Changing a minibinder against HycH, one variant at a time

The target is HycH, a formate hydrogenlyase maturation protein from Pseudomonadota, and the sequence may be one domain of it. The binder is a 76-residue minibinder of three helices.

Target sequence: MSEIVFYQLRDKFLERAEDIPETAKEVVYHALAIGHHVGVFDCFRPMLRVDDATFDRLLDGLPAGEARRKLEGVKRFGEIMVDRTHTRLLASAFAEARASLDAESTAIVDRLGAALAAIEAEPAVYLMGRRLQ
Starting binder sequence: SLERELERTLREAERVVKKVRRETESLSKPQYDFQMYLINELRKMLKSGKLTDKEIEELISFMQKFIKKRNEILAQ

Structure prediction before any mutation:
Amino acid sequence: MSEIVFYQLRDKFLERAEDIPETAKEVVYHALAIGHHVGVFDCFRPMLRVDDATFDRLLDGLPAGEARRKLEGVKRFGEIMVDRTHTRLLASAFAEARASLDAESTAIVDRLGAALAAIEAEPAVYLMGRRLQ
Amino acid sequence: SLERELERTLREAERVVKKVRRETESLSKPQYDFQMYLINELRKMLKSGKLTDKEIEELISFMQKFIKKRNEILAQ
Repeated sequence: MSEIVFYQLRDKFLERAEDIPETAKEVVYHALAIGHHVGVFDCFRPMLRVDDATFDRLLDGLPAGEARRKLEGVKRFGEIMVDRTHTRLLASAFAEARASLDAESTAIVDRLGAALAAIEAEPAVYLMGRRLQ
Repeated sequence: SLERELERTLREAERVVKKVRRETESLSKPQYDFQMYLINELRKMLKSGKLTDKEIEELISFMQKFIKKRNEILAQ
């Protein structure tokens, strides 16, 4: 059975500049620049797991627009990244839809919303959404 | 020698990254690619012959922490 899993970056490998030996800094910073996020050297921890049907009901409950399309990308591309450039878009859509969502979709939105707030508080935090077969 | 130790450490790092990518959900494709990039660039530095013993020791320590983080994921 297919699942949608969202992962949050946790247990950072690179927390401070002094954790990087001078001889490795150019390589590390080059990889961070090309990878477009500071977590390329970290590992993800799952924070939300739902089946496809539940995720589809959530998507149907969101307003049509860019936020819904972003989340639909998990199913379309198999994997999406959610970082600070997406937080306002998603939070706005979640807030707009929340009063009309069923209880399970509301719980999902609330968990994702807390993760969006964590991203706003710290630029190194981001989510990865994946569709697992 | 320190060079051999760093070489073994980089080989172990590669093995562990591949295992985490293959056996867990903890690495995305881009993360895997850039973690391999780090390992391979450090291999190039080692093969260049330009590293001092102190630099090699620092890289070993750094990469041992890298390995430890991946082993913790594998143990879950």

The site on the target mixes greasy and polar ground. F13, L14, P21, V27, V28, A31 and F41 offer hydrophobic surface, the loop from G35 to D42 exposes backbone that can hydrogen-bond, and Y7, C43, F44, E79 and R130 line the strand side. The binder meets the strands with the end of helix 1 and the loop after it (about 21 to 28), and the rest with helices 2 and 3. Structures and verdicts alike are computed, the verdicts being drawn from how well each predicted interface scores; nothing here is measured.

The first variant carries E25M, Y37Q, E58D and F62V. With these changes, the predicted hold of the binder on the target loosens, and the starting design remains the best design so far. In that design, E25 bonds to the target's Y7 and pairs with its R49, Y37 lies against V27, H30 and A31, and F62 fills a pocket of F13, L14, P21 and V28. E58 only grazes P21. The model finds no clear placement for the variant, so its new contacts can't be read. Valine is smaller than phenylalanine and may fill that pocket less well, but four changes share the result.

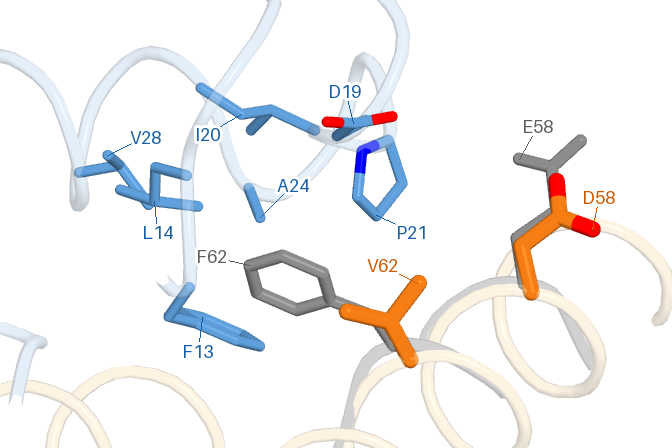
Close-up of F62V and E58D laid onto the earlier design's pose, old side chains gray, new ones orange, and target residues including F13, L14, P21 and V28 blue. Only one of the repeated predictions is pictured each time, with dashes for its possible hydrogen bonds; some don't hold up in repeat predictions, and the text doesn't count them.

The next variant changes S26A, Y37F, F66I and R70M. For this set, the model expects binding to fall, and by a large margin; the starting design still leads. S26 bonds to F44 of the target, F66 rests on F13, and R70 reaches the backbone of F41 while covering C43. Again no clear pose emerges. Methionine can't replace arginine's hydrogen bond, which is one plausible cost among four changes.

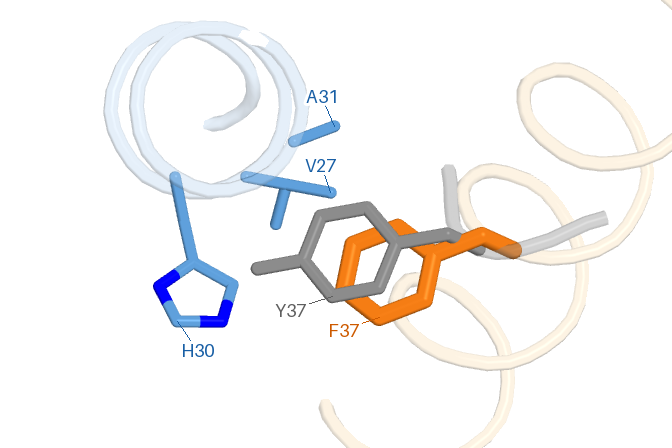
Close-up of Y37F beside the target's V27, H30 and A31.

Next come E25G, S26A, K29R and P30E, in and just after the loop. The set is evaluated for its effect on binding to the target, and the predicted call is strongly favorable, so all four changes are carried forward. G25 gives up the side-chain contacts of E25 but keeps its backbone bond to R130. A26 nestles against Y7 and F44. R29 gains a backbone bond to E79, and E30 lies along G35, H36 and V40, with its side chain bonded to the backbone of H36. Nearby, R21 now pairs with E79. Some contacts go, including L27 on C43. A likely reason for the gain is that smaller loop residues allow a closer fit, though the four changes can't be separated.

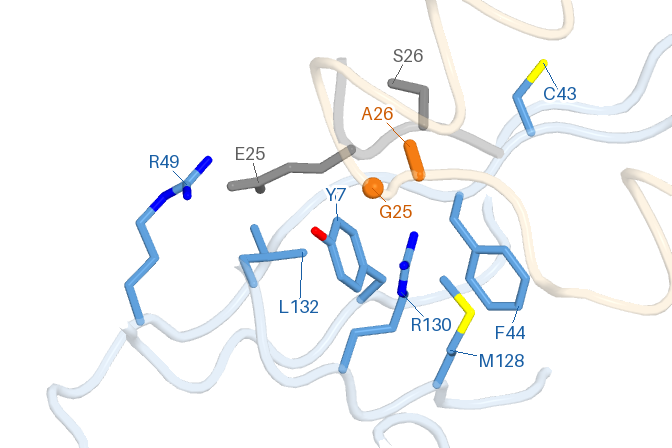
Close-up of E25G and S26A near the target's Y7, F44, R49 and R130.

On that new background, a variant tries G25I and E41L. With them, the predicted hold of the binder on the target loosens greatly, and neither change is kept. G25 has only its backbone bond to R130, and E41 lies against V27. The model gives no clear pose. Isoleucine is bulky where glycine has no side chain at all, so crowding in the loop is a fair guess, but E41L may share the blame.

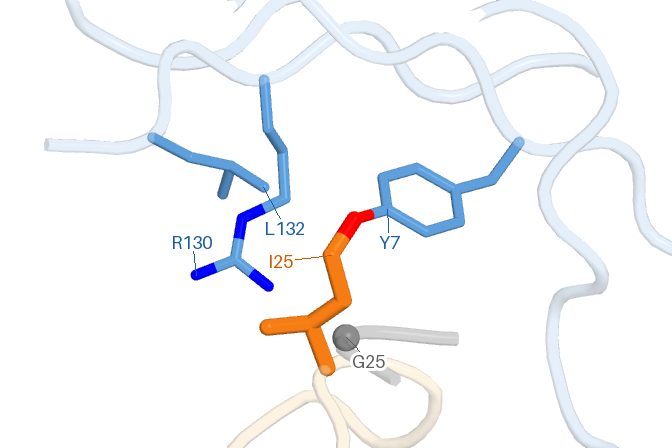
Close-up of G25I near the target's Y7, R130 and L132.

L38F and L42F enlarge two side chains on helix 2. For this pair, the model expects binding to fall sharply, and the best design so far stands. Yet contacts increase: F38 touches V28 as well as F41, and F42 reaches A24 and V27. Meanwhile E30 loses G35 and Y37 loses V27. Perhaps the larger rings shift the helix away from its better contacts, but the contacts alone don't settle it.

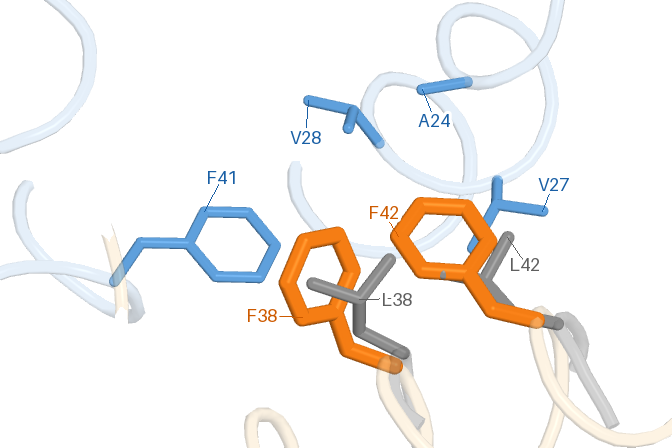
Close-up of L38F and L42F near the target's A24, V27, V28 and F41.

The following variant has F66L and K69E, both on helix 3. The pair is evaluated for its effect on binding to the target, and the predicted call is strongly unfavorable; F66 and K69 stay. L66 still rests on F13. K69 lies against the acidic D11, while E69 only skims D11, F13 and C43. Putting a negative charge near another is a likely cost, though F66L is not cleared.

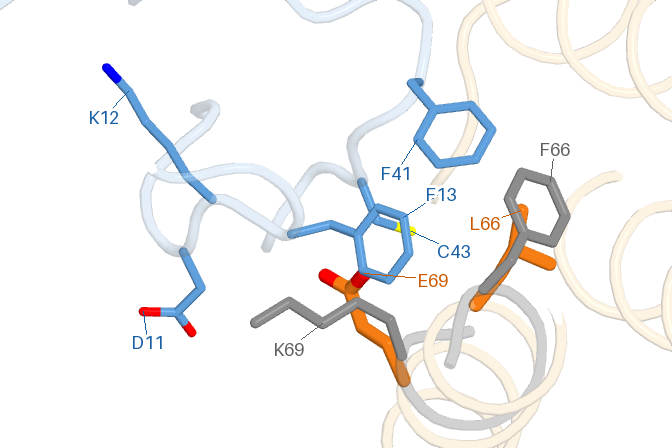
Close-up of K69E and F66L near the target's D11, F13 and C43.

E30Y and F66I come next. With them, the predicted hold of the binder on the target loosens by a large margin, and the best design so far is unchanged. Y30 touches only H36, losing G35, V40 and the side-chain bond to the H36 backbone. I66 still covers F13 and adds F41. The lost acid contacts are the more visible damage, but the variant doesn't isolate them.

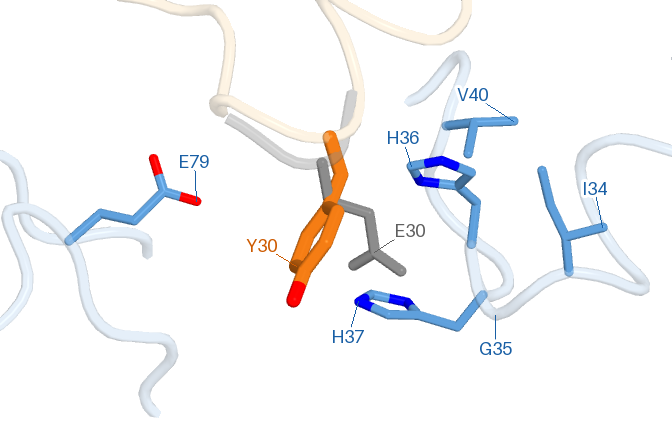
Close-up of E30Y near the target's G35, H36, V40 and E79.

A four-change variant combines G25P, E30A, R70H and I73V. For it, the model expects a large fall in binding, and none of the four is carried forward. At stake are G25's backbone bond to R130, E30's grip on H36, R70's bond to the F41 backbone and I73's cover over C43. No clear pose is predicted. Alanine can't make E30's side-chain bond, which may contribute.

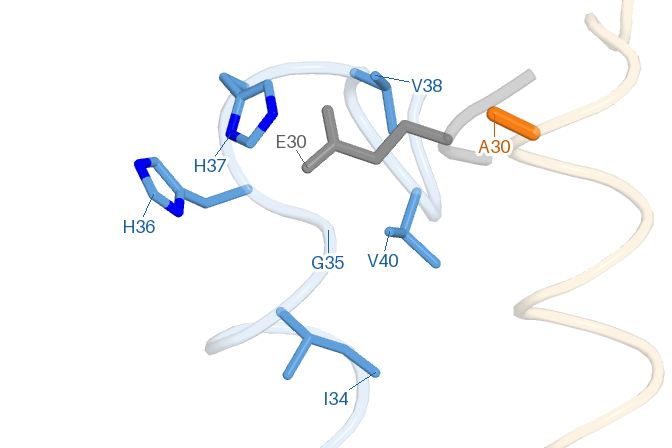
Close-up of E30A near the target's G35, H36 and V40.

L38F returns, this time with M45K. The pair is evaluated for its effect on binding to the target, and the predicted call is plainly unfavorable, so L38 and M45 remain. F38 now touches A24, V27, V28 and F41, and K45 forms a salt bridge with the target's E26. Since contacts are gained rather than lost, they don't explain the result.

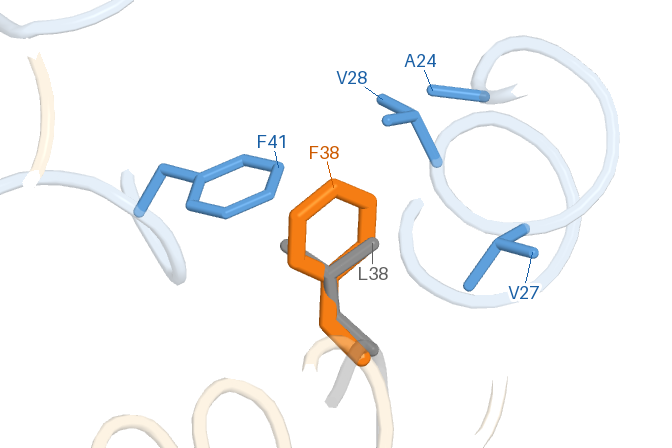
Close-up of L38F near the target's A24, V27, V28 and F41.

E30P and R70Q are changed together. With them, the predicted hold of the binder on the target loosens greatly, and both original residues stay. P30 moves to V38 and loses its bond to H36, and R29 and R21 lose their links to E79. Q70 makes no lasting contact with the target. Proline lacks the acid that bonds here, and glutamine is shorter than arginine; either could matter.

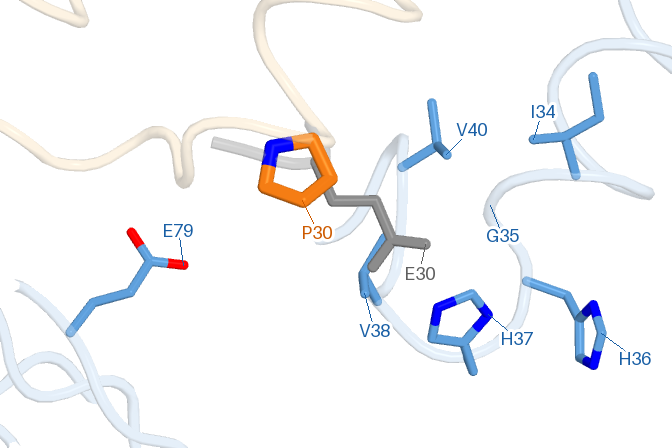
Close-up of E30P near the target's G35, H36, V38, V40 and E79.

The next variant has T24A and K47R. For this pair, the model expects binding to rise plainly, and both changes join the best design so far. A24 keeps the backbone bond to Y7 that T24 made, so the threonine side chain is evidently not needed for it. Position 47 touches nothing on the target before or after. R21 and G25 gain backbone bonds, to R130 and Y7, and R70 again covers C43. Why these appear isn't clear from the contacts.

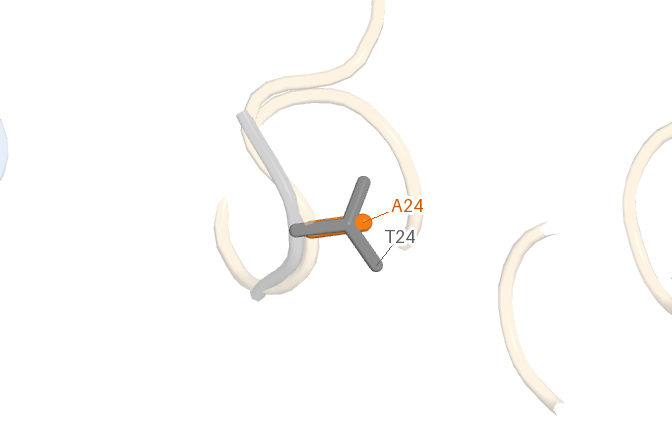
Close-up of T24A, where no target residue is close enough to be drawn.

R21K and E58L follow. The pair is evaluated for its effect on binding to the target, and the predicted call is strongly unfavorable; R21 and E58 are kept. R21 pairs with E79 and bonds through its backbone to R130, but its positive charge also sits close to R130's own. Lysine keeps that charge, so it brings no relief from the repulsion. With no clear pose and a second change at E58, the cause stays open.

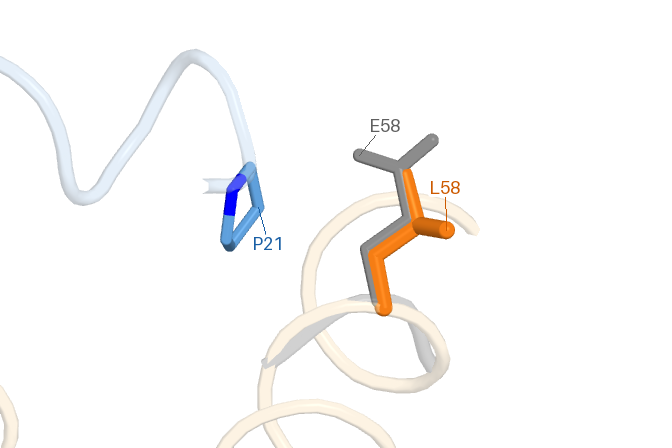
Close-up of E58L laid onto the earlier design's pose, near the target's P21.

Q31M and Y37P alter helix 2. With them, the predicted hold of the binder on the target loosens greatly, and the best design so far is retained. Q31's side chain bonds to the backbone of G39 and D42, and Y37 covers V27, H30 and A31. No clear pose results. Proline tends to disrupt a helix, a likely problem here, while methionine can't make Q31's hydrogen bonds.

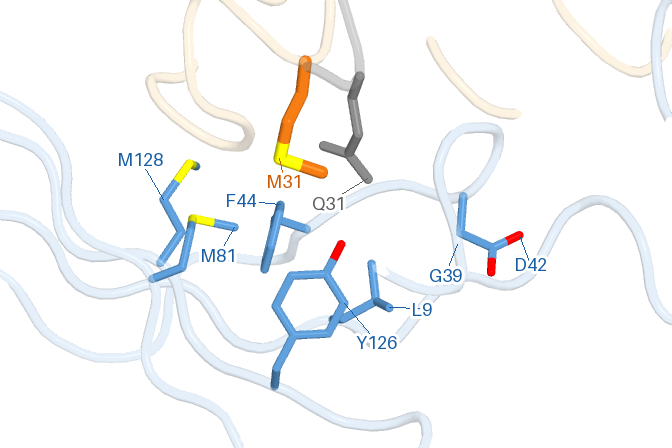
Close-up of Q31M laid onto the earlier design's pose, near the target's G39, D42 and F44.

A variant with A26T, Q35I, Y37S and I73Y is next. For it, the model expects a large fall in binding, and none of the changes is kept. A26 sits on Y7 and F44, Q35 bonds to the backbone of V40 and D42, and I73 covers C43. The pose is again unclear. Isoleucine can't replace Q35's hydrogen bonds, one possible loss among several.

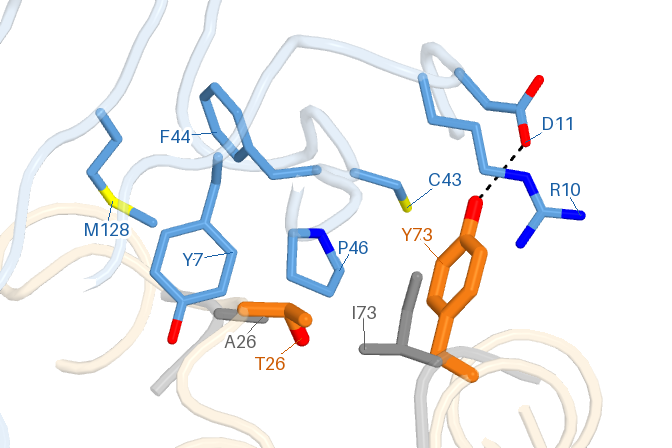
Close-up of A26T and I73Y near the target's Y7, C43, F44 and P46.

G25P and Y37F are tried together. The pair is evaluated for its effect on binding to the target, and the predicted call is strongly unfavorable, so G25 and Y37 stay. P25 keeps the backbone bond to Y7 but loses the one to R130, and A24 loses its own bond to Y7. F37 still covers V27 and H30. Proline's rigidity probably suits this loop poorly, though Y37F may add to the loss.

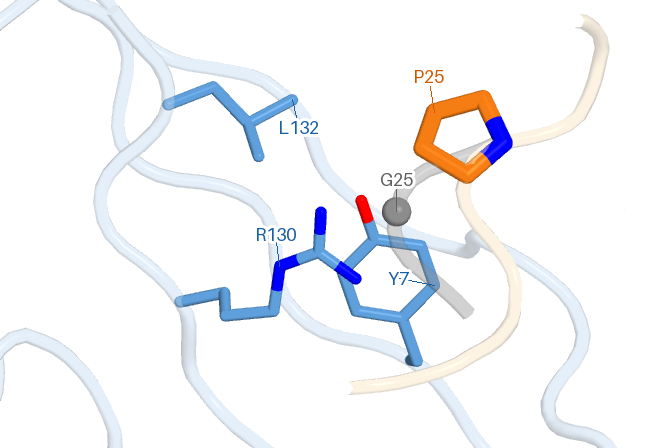
Close-up of G25P near the target's Y7, R130 and L132.

Then come R21Y and I73V. With them, the predicted hold of the binder on the target tightens plainly, and both are carried forward. Y21 gives up the salt bridge with E79 but keeps its backbone bond to R130 and its contact with that residue. V73 still covers C43, and L27 gains a backbone bond to R130. Removing a positive charge from beside R130 is a likely benefit, consistent with the loss seen for R21K, though I73V may share the credit.

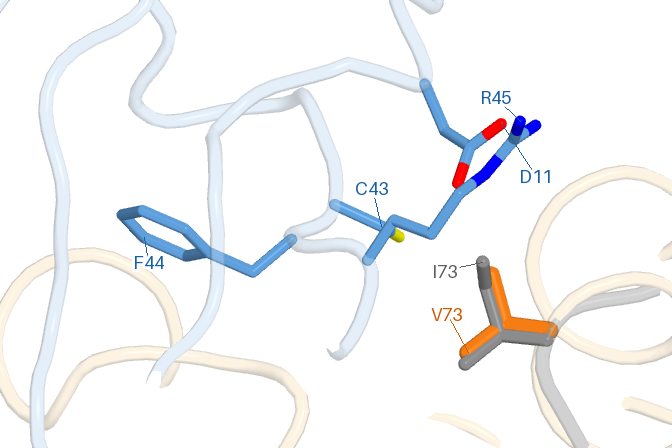
Close-up of I73V near the target's D11, C43, F44 and R45.

The next variant carries Q31R, M45I, F66L and K69N. For it, the model expects binding to fall by a large margin, and the best design so far stays put. R31 gains bonds to H37 and Y126 but loses the D42 backbone, while E30 loses G35 and the H36 backbone. N69 makes no lasting contact. New bonds evidently don't make up for the whole, but no single change can be blamed.

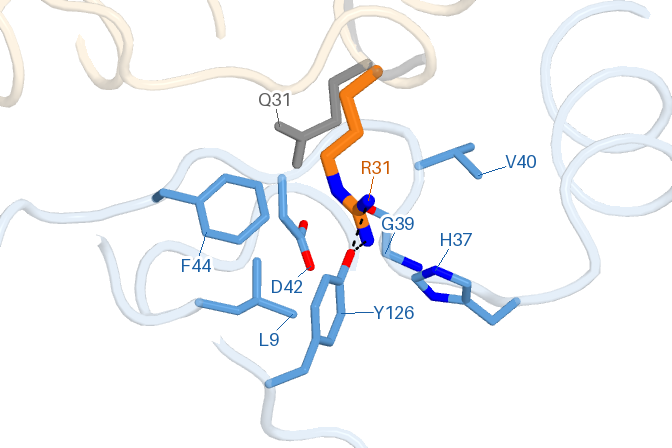
Close-up of Q31R near the target's H37, G39, D42 and Y126.

K65Q, F66M, R70Y and Q76E change helix 3 and the tail. The set is evaluated for its effect on binding to the target, and the predicted call is strongly unfavorable; all four originals remain. Y70 still covers C43 but loses the bond to the F41 backbone, and M66 no longer reaches F13. E76 gains salt bridges with R10 and R45. Losing aromatic contact with F13 and the arginine's bond may outweigh them.

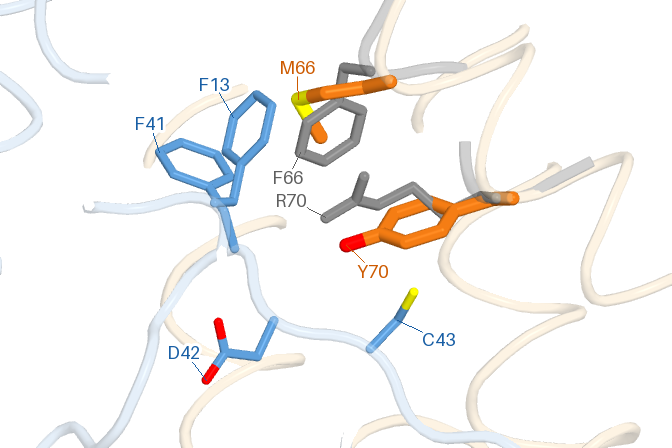
Close-up of R70Y and F66M near the target's F13, F41, D42 and C43.

S28Y and E30H are changed together. With them, the predicted hold of the binder on the target loosens greatly, and neither is kept. Y28 loses the small S28's contact with M81 and finds no lasting partner. H30 touches G35 and H37 but makes none of E30's hydrogen bonds to H36 and H37. Y21 also loses R130. Tyrosine's bulk in the loop is a plausible cause, as is the lost acid.

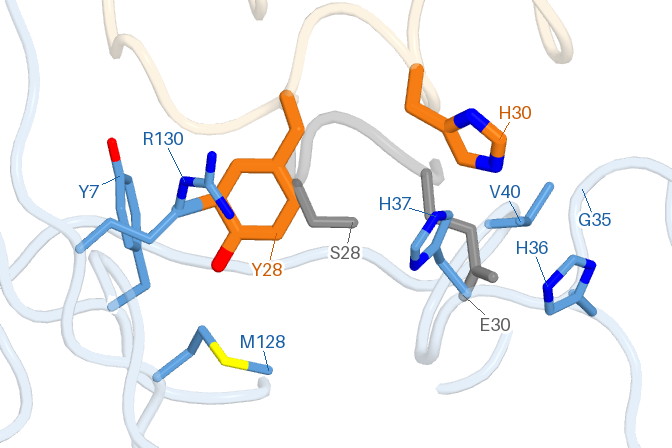
Close-up of E30H and S28Y near the target's G35, H36, H37 and M128.

The overall best is therefore the design carrying R21Y, T24A, E25G, S26A, K29R, P30E, K47R and I73V, predicted to bind far better than the start.

Final binder sequence: SLERELERTLREAERVVKKVYREAGALSREQYDFQMYLINELRKMLRSGKLTDKEIEELISFMQKFIKKRNEVLAQ

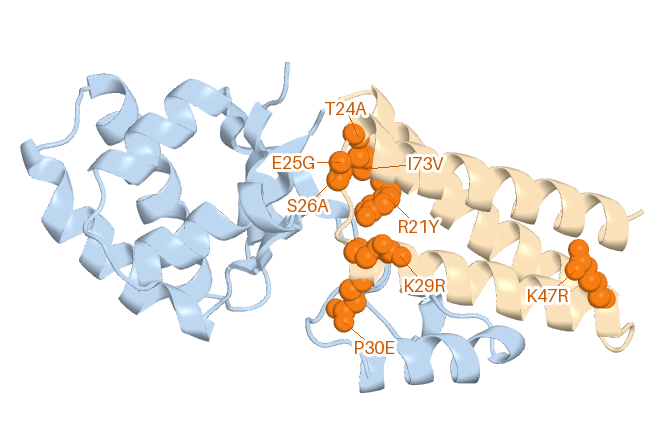
The whole final complex, target pale blue and binder pale orange, with side chains that differ from the start as orange spheres.

What does this target want from a binder? The predictions favor a slim loop against the strands: alanine at 24 and 26, glycine at 25 and serine at 28, where backbone bonds to Y7, F44 and R130 do much of the work. Isoleucine, proline and tyrosine in this loop all appear in losing variants. At 21, tyrosine fares better than a positive charge beside R130.

On helix 2, the predictions favor an acid at 30, where E30 bonds to H36 and H37; tyrosine, alanine, proline and histidine there all come with large losses. Glutamines at 31 and 35 bond to the backbone of the G39 to D42 stretch, and Y37 covers V27 and H30. Leucine at 38 looks safer than phenylalanine, for reasons the contacts don't show.

On helix 3, the predictions favor phenylalanine at 62 and 66 against F13, arginine at 70 for the F41 backbone, lysine at 69 near acidic D11, and a modest aliphatic residue at 73 over C43. Valine at 73 appears in both a losing and a winning set, so it seems tolerated at least.

Every variant here combines changes, so these are leanings, not proofs. The safest reading is to avoid bulk in the loop, positive charge near R130, negative charge near D11, and any swap that gives up a side-chain bond to the target's backbone. Extra contacts alone are a poor guide, since several variants gain them and are still predicted to bind worse.